Q: What is the target, and where does the binder sit on it?

A: It is a GAF domain-containing protein from an Actinomycetes bacterium. The binder, a nanobody, is modelled against a patch of strands and the neighboring helices and loops. All structures and outcomes here are computed predictions, plausible but unconfirmed by measurement.

Q: Here is the target sequence: MDLDEYIAATVARLHRDERSFDWVGVYVVEGDTLVLGPYEGKPTDHDSIPAGQGVCGAVAASGLTEIVPDVRIRPGHIACDLNTRSEVVVPIVVRGEVFGVLDVDSDTLDAFGEREVGVIERAAKEIAARV

And here is the starting nanobody: QVQLQESGGGLVQAGGSLRLSCAASRSDDIFLSMNWYRQPPGMQRELVATISIFGRIKYADSVKGRFTISRDRARNTVYLQMNSLKPEDTGVYYCNAHVYDRGSFKFEDYWGQGTQVTVSS

Here is the predicted structure of the unmutated complex.
Amino acid sequence: MDLDEYIAATVARLHRDERSFDWVGVYVVEGDTLVLGPYEGKPTDHDSIPAGQGVCGAVAASGLTEIVPDVRIRPGHIACDLNTRSEVVVPIVVRGEVFGVLDVDSDTLDAFGEREVGVIERAAKEIAARV
Amino acid sequence: QVQLQESGGGLVQAGGSLRLSCAASRSDDIFLSMNWYRQPPGMQRELVATISIFGRIKYADSVKGRFTISRDRARNTVYLQMNSLKPEDTGVYYCNAHVYDRGSFKFEDYWGQGTQVTVSS
Repeated sequence: MDLDEYIAATVARLHRDERSFDWVGVYVVEGDTLVLGPYEGKPTDHDSIPAGQGVCGAVAASGLTEIVPDVRIRPGHIACDLNTRSEVVVPIVVRGEVFGVLDVDSDTLDAFGEREVGVIERAAKEIAARV
Repeated sequence: QVQLQESGGGLVQAGGSLRLSCAASRSDDIFLSMNWYRQPPGMQRELVATISIFGRIKYADSVKGRFTISRDRARNTVYLQMNSLKPEDTGVYYCNAHVYDRGSFKFEDYWGQGTQVTVSS
């Protein structure tokens, strides 16, 4: 299975299997930009995100998972949809370098506990293993 | 290391069409995007069209509706169909690829040598 097909299948599985995962997508690092890859959920206007912008940009720079219980009070949040209330972004790390990020939005406030974050982090590691 | 080879340029009358091809050398690296740039006479190189590994496409405003980028994954080749050509489209067209190099674990840019497109009035 090609990398892009694997990512698409992973994103679809997360979106299908988790009721609170209202939008699931991957952005891949290209220079100073995160470029949108496969996603499930409502369409987004954010086909690309400049370095350091939004939660995705911050995670790409830091290499650390960010959990946002309430997007309305997070400075610099980039809303994909008006209904989004919480977000988790997990880095996809390959040999110490951030390859991309796995971004999960929920219309539910504080939707991401330890279990949900663990599911998302496990998926990011599975993607990284395919790179 | 990746090598890119453009073809399909030439001389064409305004209103005509050309199809450019860019073949990438075989590689187990990850081609994140393949892109067309152009350099008009006496000007800086500018982006014309991009297609990502995921099939997402963007065009420069000046070519929207006239140019179509496409990719043949089996041949590792990207195409630019250029219709309704104008004298302003004259320039050297370059193929570019953004690649994750699995050997060095680094993101790299590769450029072709370019192919001339000349649109006469």

How are the candidates compared?

A: Each is built from the baseline, the best design so far, and judged against it. Changes are always in the nanobody, and numbering runs sequentially along each chain, without an antibody scheme.

Q: In CDR3, Y100 rests against target F99 and V131. Can you tell me whether Y100->G improves or worsens binding?

A: It worsens predicted binding greatly, and no reliable binding arrangement emerges. Glycine has no side chain, so it probably leaves those hydrophobic target residues uncovered and loosens the loop.

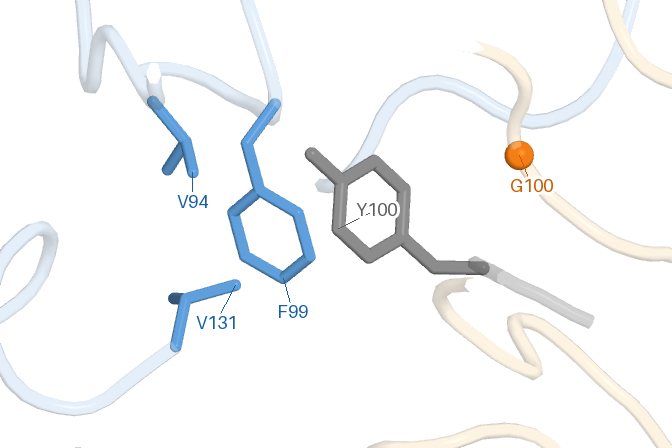
Y100->G beside target V94, F99 and V131, with the old side chain gray, the new one orange and target residues blue. Throughout, dashed lines are the polar contacts of just the one model drawn; a bond that most other predictions lack is treated as absent in the text.

Q: F105, also in CDR3, lies against target R95. Does the F105->E candidate lose affinity?

A: Yes, it is predicted to lose affinity, and its placement is uncertain. Glutamate could in principle pair with arginine, but that apparently does not make up for the packing the ring provides.

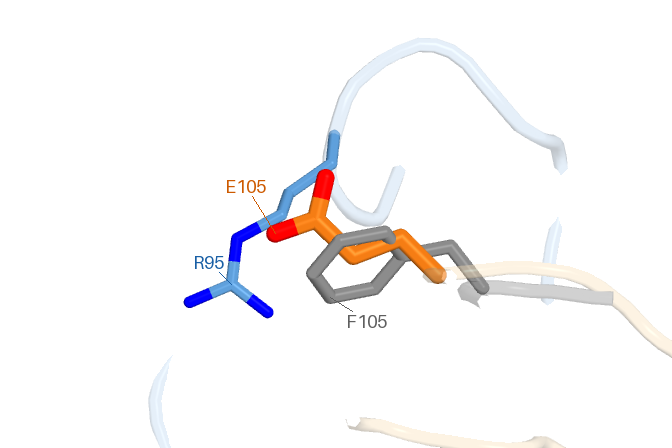
F105->E beside target R95.

Q: Neighboring S104 has no consistent target contact. After S104->I with F105->V, again replacing the ring on target R95, does the nanobody bind more or less avidly?

A: Less avidly, the predictions suggest. There are no dependable new contacts to explain why, and the loss cannot be assigned to either change.

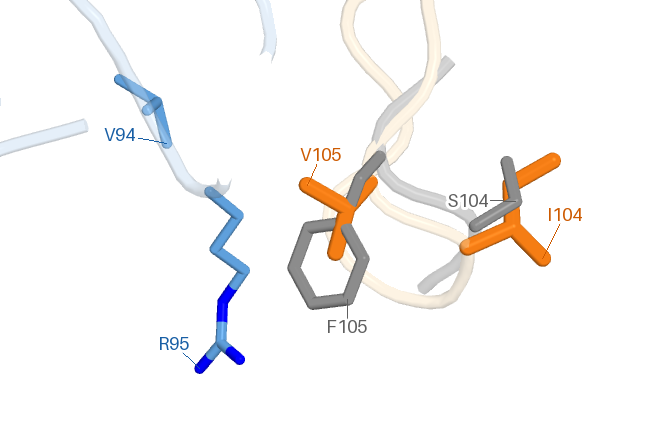
S104->I and F105->V near target V94 and R95.

Q: I30 in CDR1 nestles against target L3, F99 and V131. R56 in CDR2 touches target L36 and hydrogen-bonds to the backbone of L36 and G37. Is I30->A with R56->S an upgrade or a downgrade?

A: A large predicted downgrade, with no clear docking position. Both side chains shrink, so lost hydrophobic packing, lost hydrogen bonds or both could be responsible.

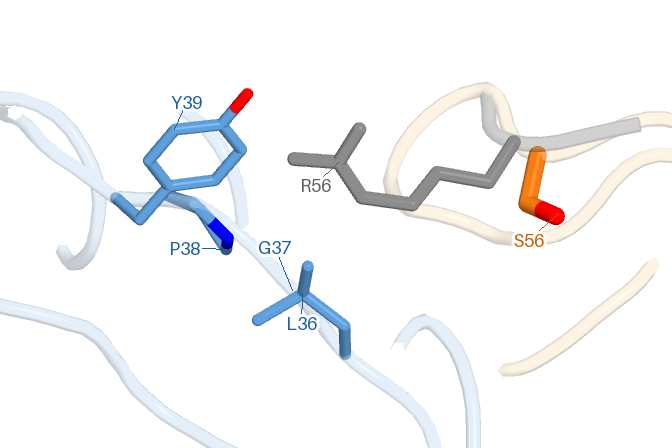
R56->S near target L36, G37, P38 and Y39.

Q: S33 in CDR1 hydrogen-bonds to target E30, while F54 in CDR2 sits among target D4, I7, V28, G37 and P38. Does S33->I with F54->Y improve or worsen binding?

A: It sharply worsens modelled binding and leaves the interface unresolved. Isoleucine cannot make serine's side-chain hydrogen bond, and tyrosine brings a hydroxyl into a largely nonpolar pocket. Either might be costly.

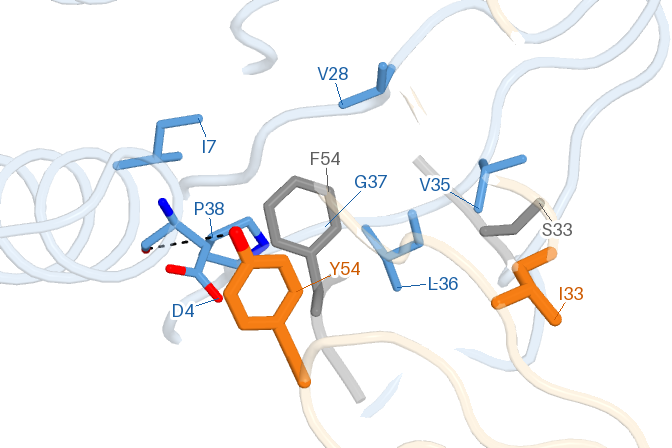
S33->I and F54->Y, with target residues including D4, I7, V28 and P38.

Q: F107 in CDR3 contacts target V29 and F99, and R56 holds the target backbone at L36 and G37. Does the candidate with R56->F and F107->M lose affinity?

A: Yes, computed affinity falls, with no trustworthy picture of the complex. Phenylalanine cannot donate arginine's hydrogen bonds, and flexible methionine may pack less neatly than a ring, but their effects are not separated.

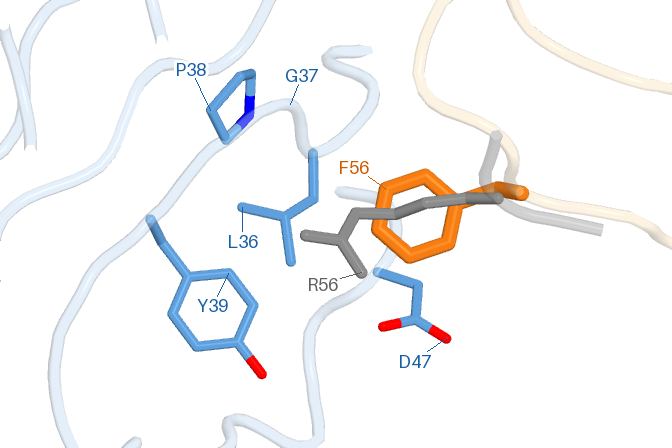
R56->F near target L36, G37, Y39 and D47.

Q: K58 in CDR2 only grazes target D47 and S48. After K58->N with F105->E, which removes the ring from target R95, is binding more or less avid?

A: Less avid in the prediction, and the contacts are uncertain. F105->E is unfavorable alone, so it may account for this, with no evident rescue from K58->N.

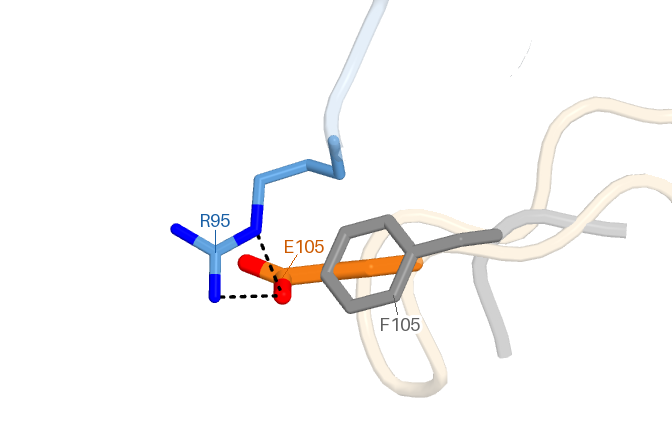
F105->E next to target R95.

Q: What about F54->Y with R56->Q, changing the ring between target I7 and P38 and the arginine bonded to target L36 and G37? Is that an upgrade or a downgrade?

A: A steep downgrade in expected binding, without a convincing bound position. Both candidates containing Y54 fare very poorly, which casts suspicion on its hydroxyl, though each carries a second change.

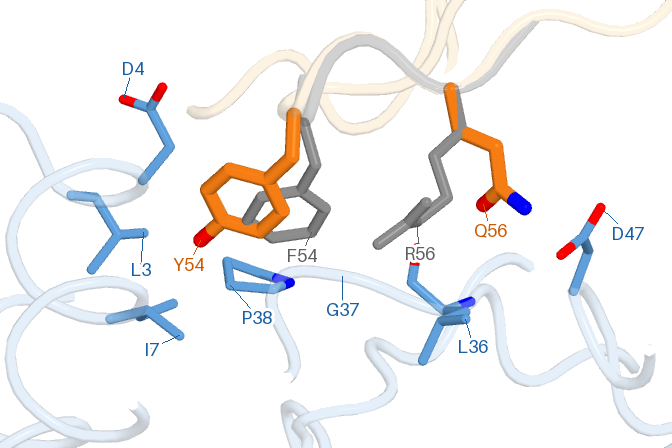
F54->Y and R56->Q laid onto the earlier design's pose, near target D4, I7, L36, G37 and P38.

Q: K58->R alters the residue skimming target D47 and S48, and Y100->R replaces the ring on target F99 and V131. Does the pair improve or worsen binding?

A: It greatly worsens predicted binding, and the nanobody has no clear placement. K58->R keeps its charge, so the likelier cause is the new charge at position 100, facing a hydrophobic surface, although that change is not isolated.

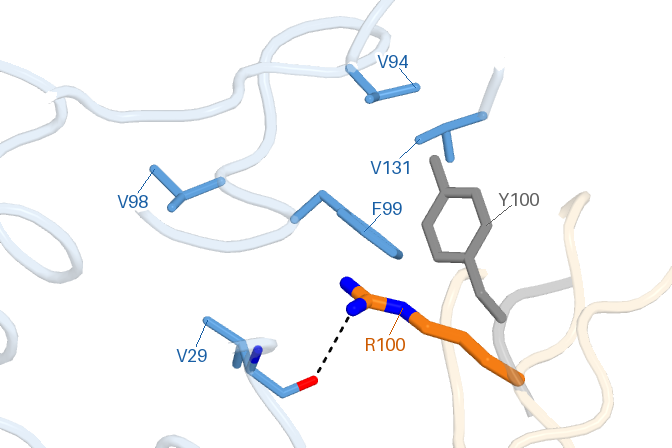
Y100->R near target V94, F99 and V131.

Q: H98 in CDR3 leans on target E30. Does the H98->N candidate lose affinity?

A: No, predicted affinity is about the same. The smaller asparagine only brushes target E30, suggesting that the histidine contact contributes little. The starting design remains the baseline.

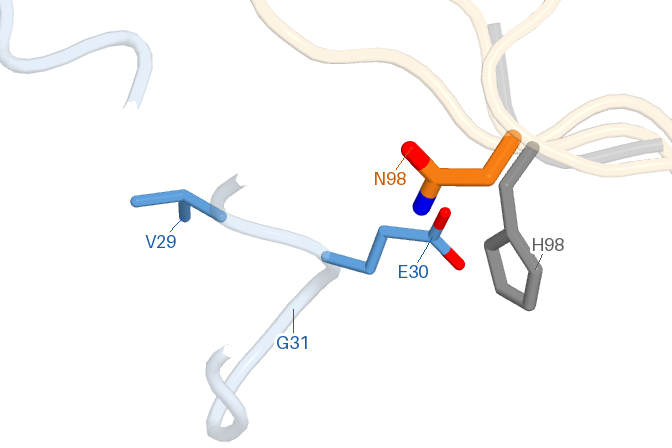
H98->N beside target V29, E30 and G31.

Q: Y100 meets target F99 and V131, and F105 meets target R95. After Y100->F with F105->V, does the nanobody bind more or less avidly?

A: Far more avidly, by prediction, and this becomes the baseline. Both positions keep their partners and add target V94, while nanobody R102 gains a backbone hydrogen bond to target R95. Shedding the hydroxyl and some bulk may let CDR3 settle closer to this hydrophobic patch. Neither change earns the credit alone, and the earlier loss with S104->I shows that V105 does not guarantee a gain.

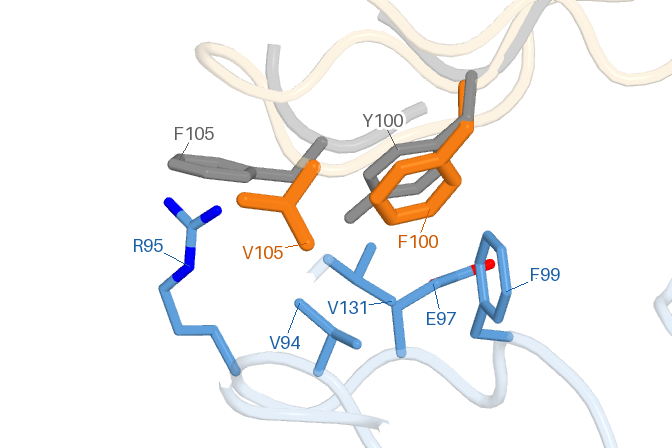
Y100->F and F105->V against target V94, R95, E97, F99 and V131.

Q: L32 in CDR1 touches target V28, E30 and F99, and F100 now covers target V94, F99 and V131. Is L32->Y with F100->L an upgrade or a downgrade?

A: A major predicted downgrade, with no well-defined interface. Tyrosine may crowd position 32, or leucine may cover too little at position 100. Both could disturb the packing around target F99.

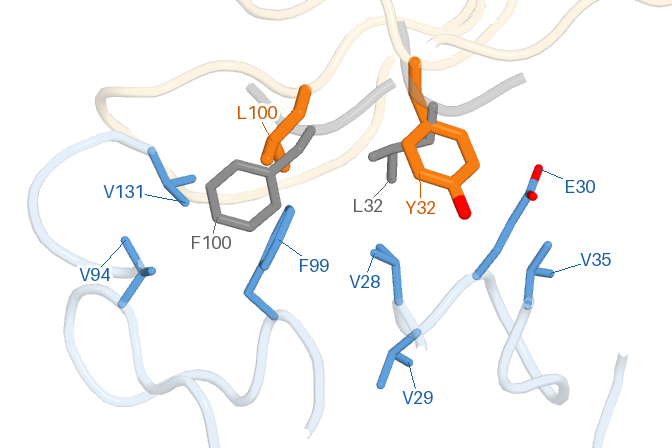
L32->Y and F100->L near target V28, E30, V94, F99 and V131.

Q: F54 occupies the pocket of target D4, I7, V28, G37 and P38, and F107 now contacts target V29, E97 and F99. Does F54->W with F107->S improve or worsen binding?

A: It worsens computed binding severely. W54 keeps the same partners, but S107 only skims target V29, E30 and G31. Nanobody L32, F100 and V105 also lose contact with target F99, V94 and R95, respectively. That points toward the missing ring at 107, though the bulkier tryptophan could also shift the nanobody.

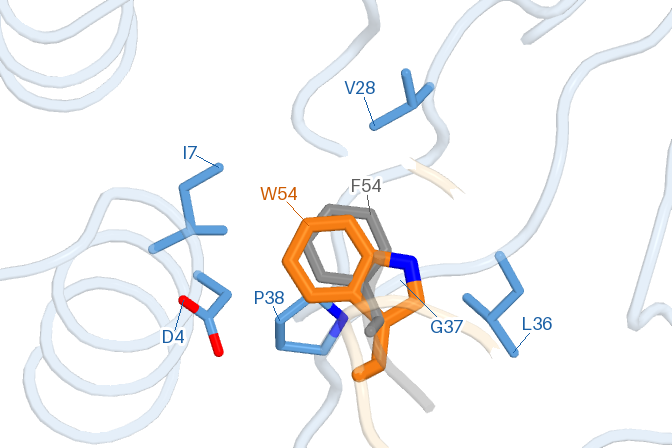
F54->W among target D4, I7, V28, G37 and P38.

Q: In this baseline, I53 in CDR2 scarcely reaches target D4, and H98 scarcely reaches target E30. Does the candidate with I53->M and H98->N lose affinity?

A: No, it gains predicted affinity, and both changes join the baseline. M53 packs against target L3, while N98 stays marginal. Nanobody I30 and F100 pick up target F99 and E97, respectively, as L32 loses target V28 and F107 loses target F99. Since H98->N alone looks neutral in the starting design, methionine's longer hydrophobic reach is the likelier explanation.

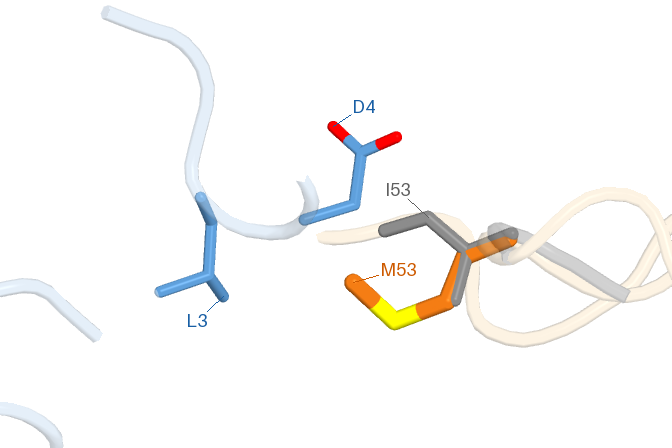
I53->M beside target L3 and D4.

Q: R56 still rests on target L36 and bonds to the backbone there and at G37. After R56->L alone, is binding more or less avid?

A: Apparently neither; modelled binding looks unchanged, and the baseline keeps R56. Leucine contacts target D47 instead, while nanobody K58 gains a salt bridge to target D47 and a hydrogen bond to target S48. These may offset the lost bonds, so the earlier losses involving position 56 do not establish that arginine is essential.

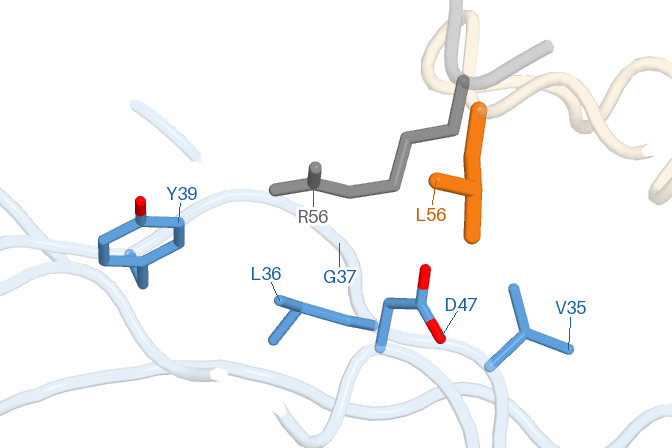
R56->L near target L36, G37, Y39 and D47.

Q: L32 now packs only against target F99. Is L32->I an upgrade or a downgrade?

A: A predicted upgrade, and it enters the baseline. I32 reaches target V28 and E30 as well as F99. Nanobody K58 gains a hydrogen bond to target S48, and F107 trades target E97 for F99. Isoleucine is the same size as leucine but branches nearer the backbone, which probably fits this strand surface better.

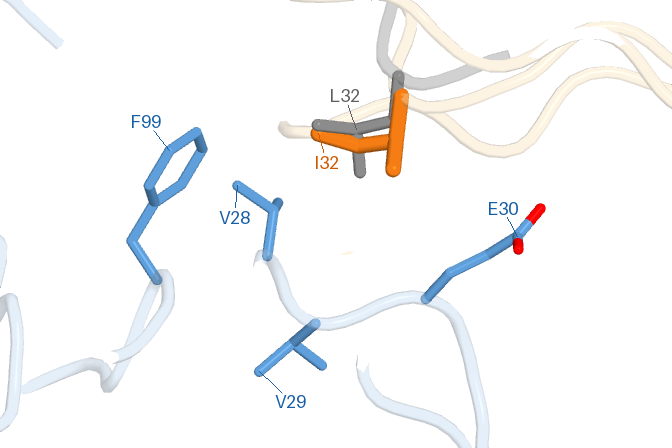
L32->I against target V28, V29, E30 and F99.

Q: F100 lies on target V94, F99 and V131, and G103 in CDR3 just brushes target R95. Can you tell me whether F100->Y with G103->I improves or worsens binding?

A: It worsens predicted binding by a wide margin. Y100 keeps target F99 and V131 but loses V94, and I103 still hardly meets target R95. The restored hydroxyl may suit the patch poorly, or the loop may need glycine's flexibility.

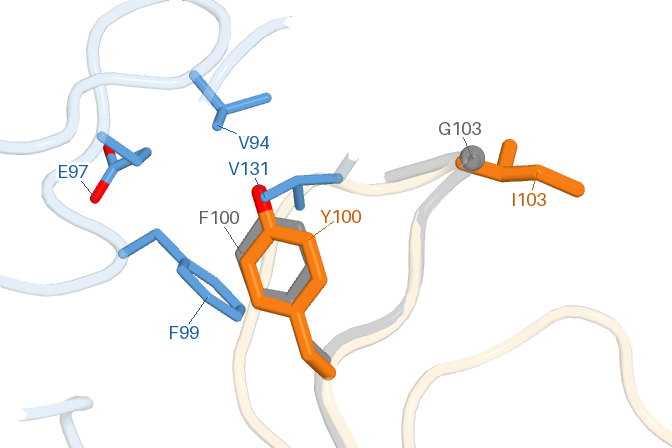
F100->Y and G103->I with target V94, E97, F99 and V131.

Q: Which design comes out best overall?

A: The one carrying L32->I, I53->M, H98->N, Y100->F and F105->V. It is predicted to bind far better than the start, with a confidently modelled interface.

Its sequence is: QVQLQESGGGLVQAGGSLRLSCAASRSDDIFISMNWYRQPPGMQRELVATISMFGRIKYADSVKGRFTISRDRARNTVYLQMNSLKPEDTGVYYCNANVFDRGSVKFEDYWGQGTQVTVSS

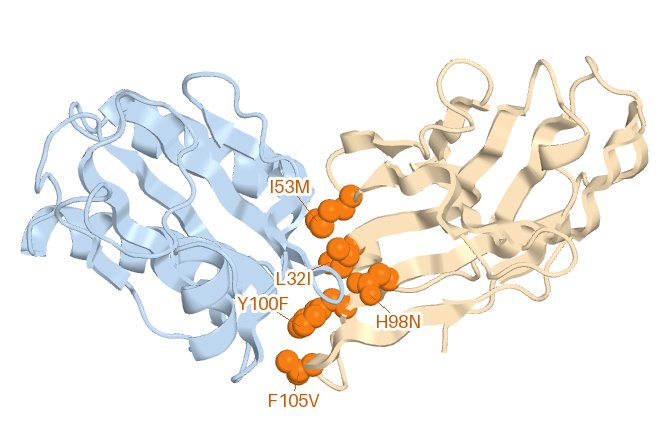
The final complex, with the target pale blue, the nanobody pale orange and side chains that differ from the start as orange spheres.

Q: What does this target want from a binder?

A: The predictions favor close hydrophobic packing around target F99, V94 and V131. Nanobody I30, I32, F100 and F107 supply it, with valine at 105 working well alongside F100. Isoleucine is preferred over leucine at 32. Toward the target's first helix, they favor phenylalanine at nanobody position 54 and probably a long nonpolar side chain at 53.

Polar contacts complete the modelled interface: nanobody S33 with target E30, K58 with target S48, framework R73 with target D4, R102 with target R95, and R56 with the target backbone. Their individual value is less certain, and position 56 tolerates leucine, much as 98 tolerates asparagine.

The predictions argue most directly against glycine at nanobody position 100 and glutamate at 105. On the weaker evidence of paired changes, they also discourage shrinking 30 or 107, tyrosine at 32 or 54, isoleucine at 33, 103 or 104, and arginine, leucine or tyrosine in place of F100.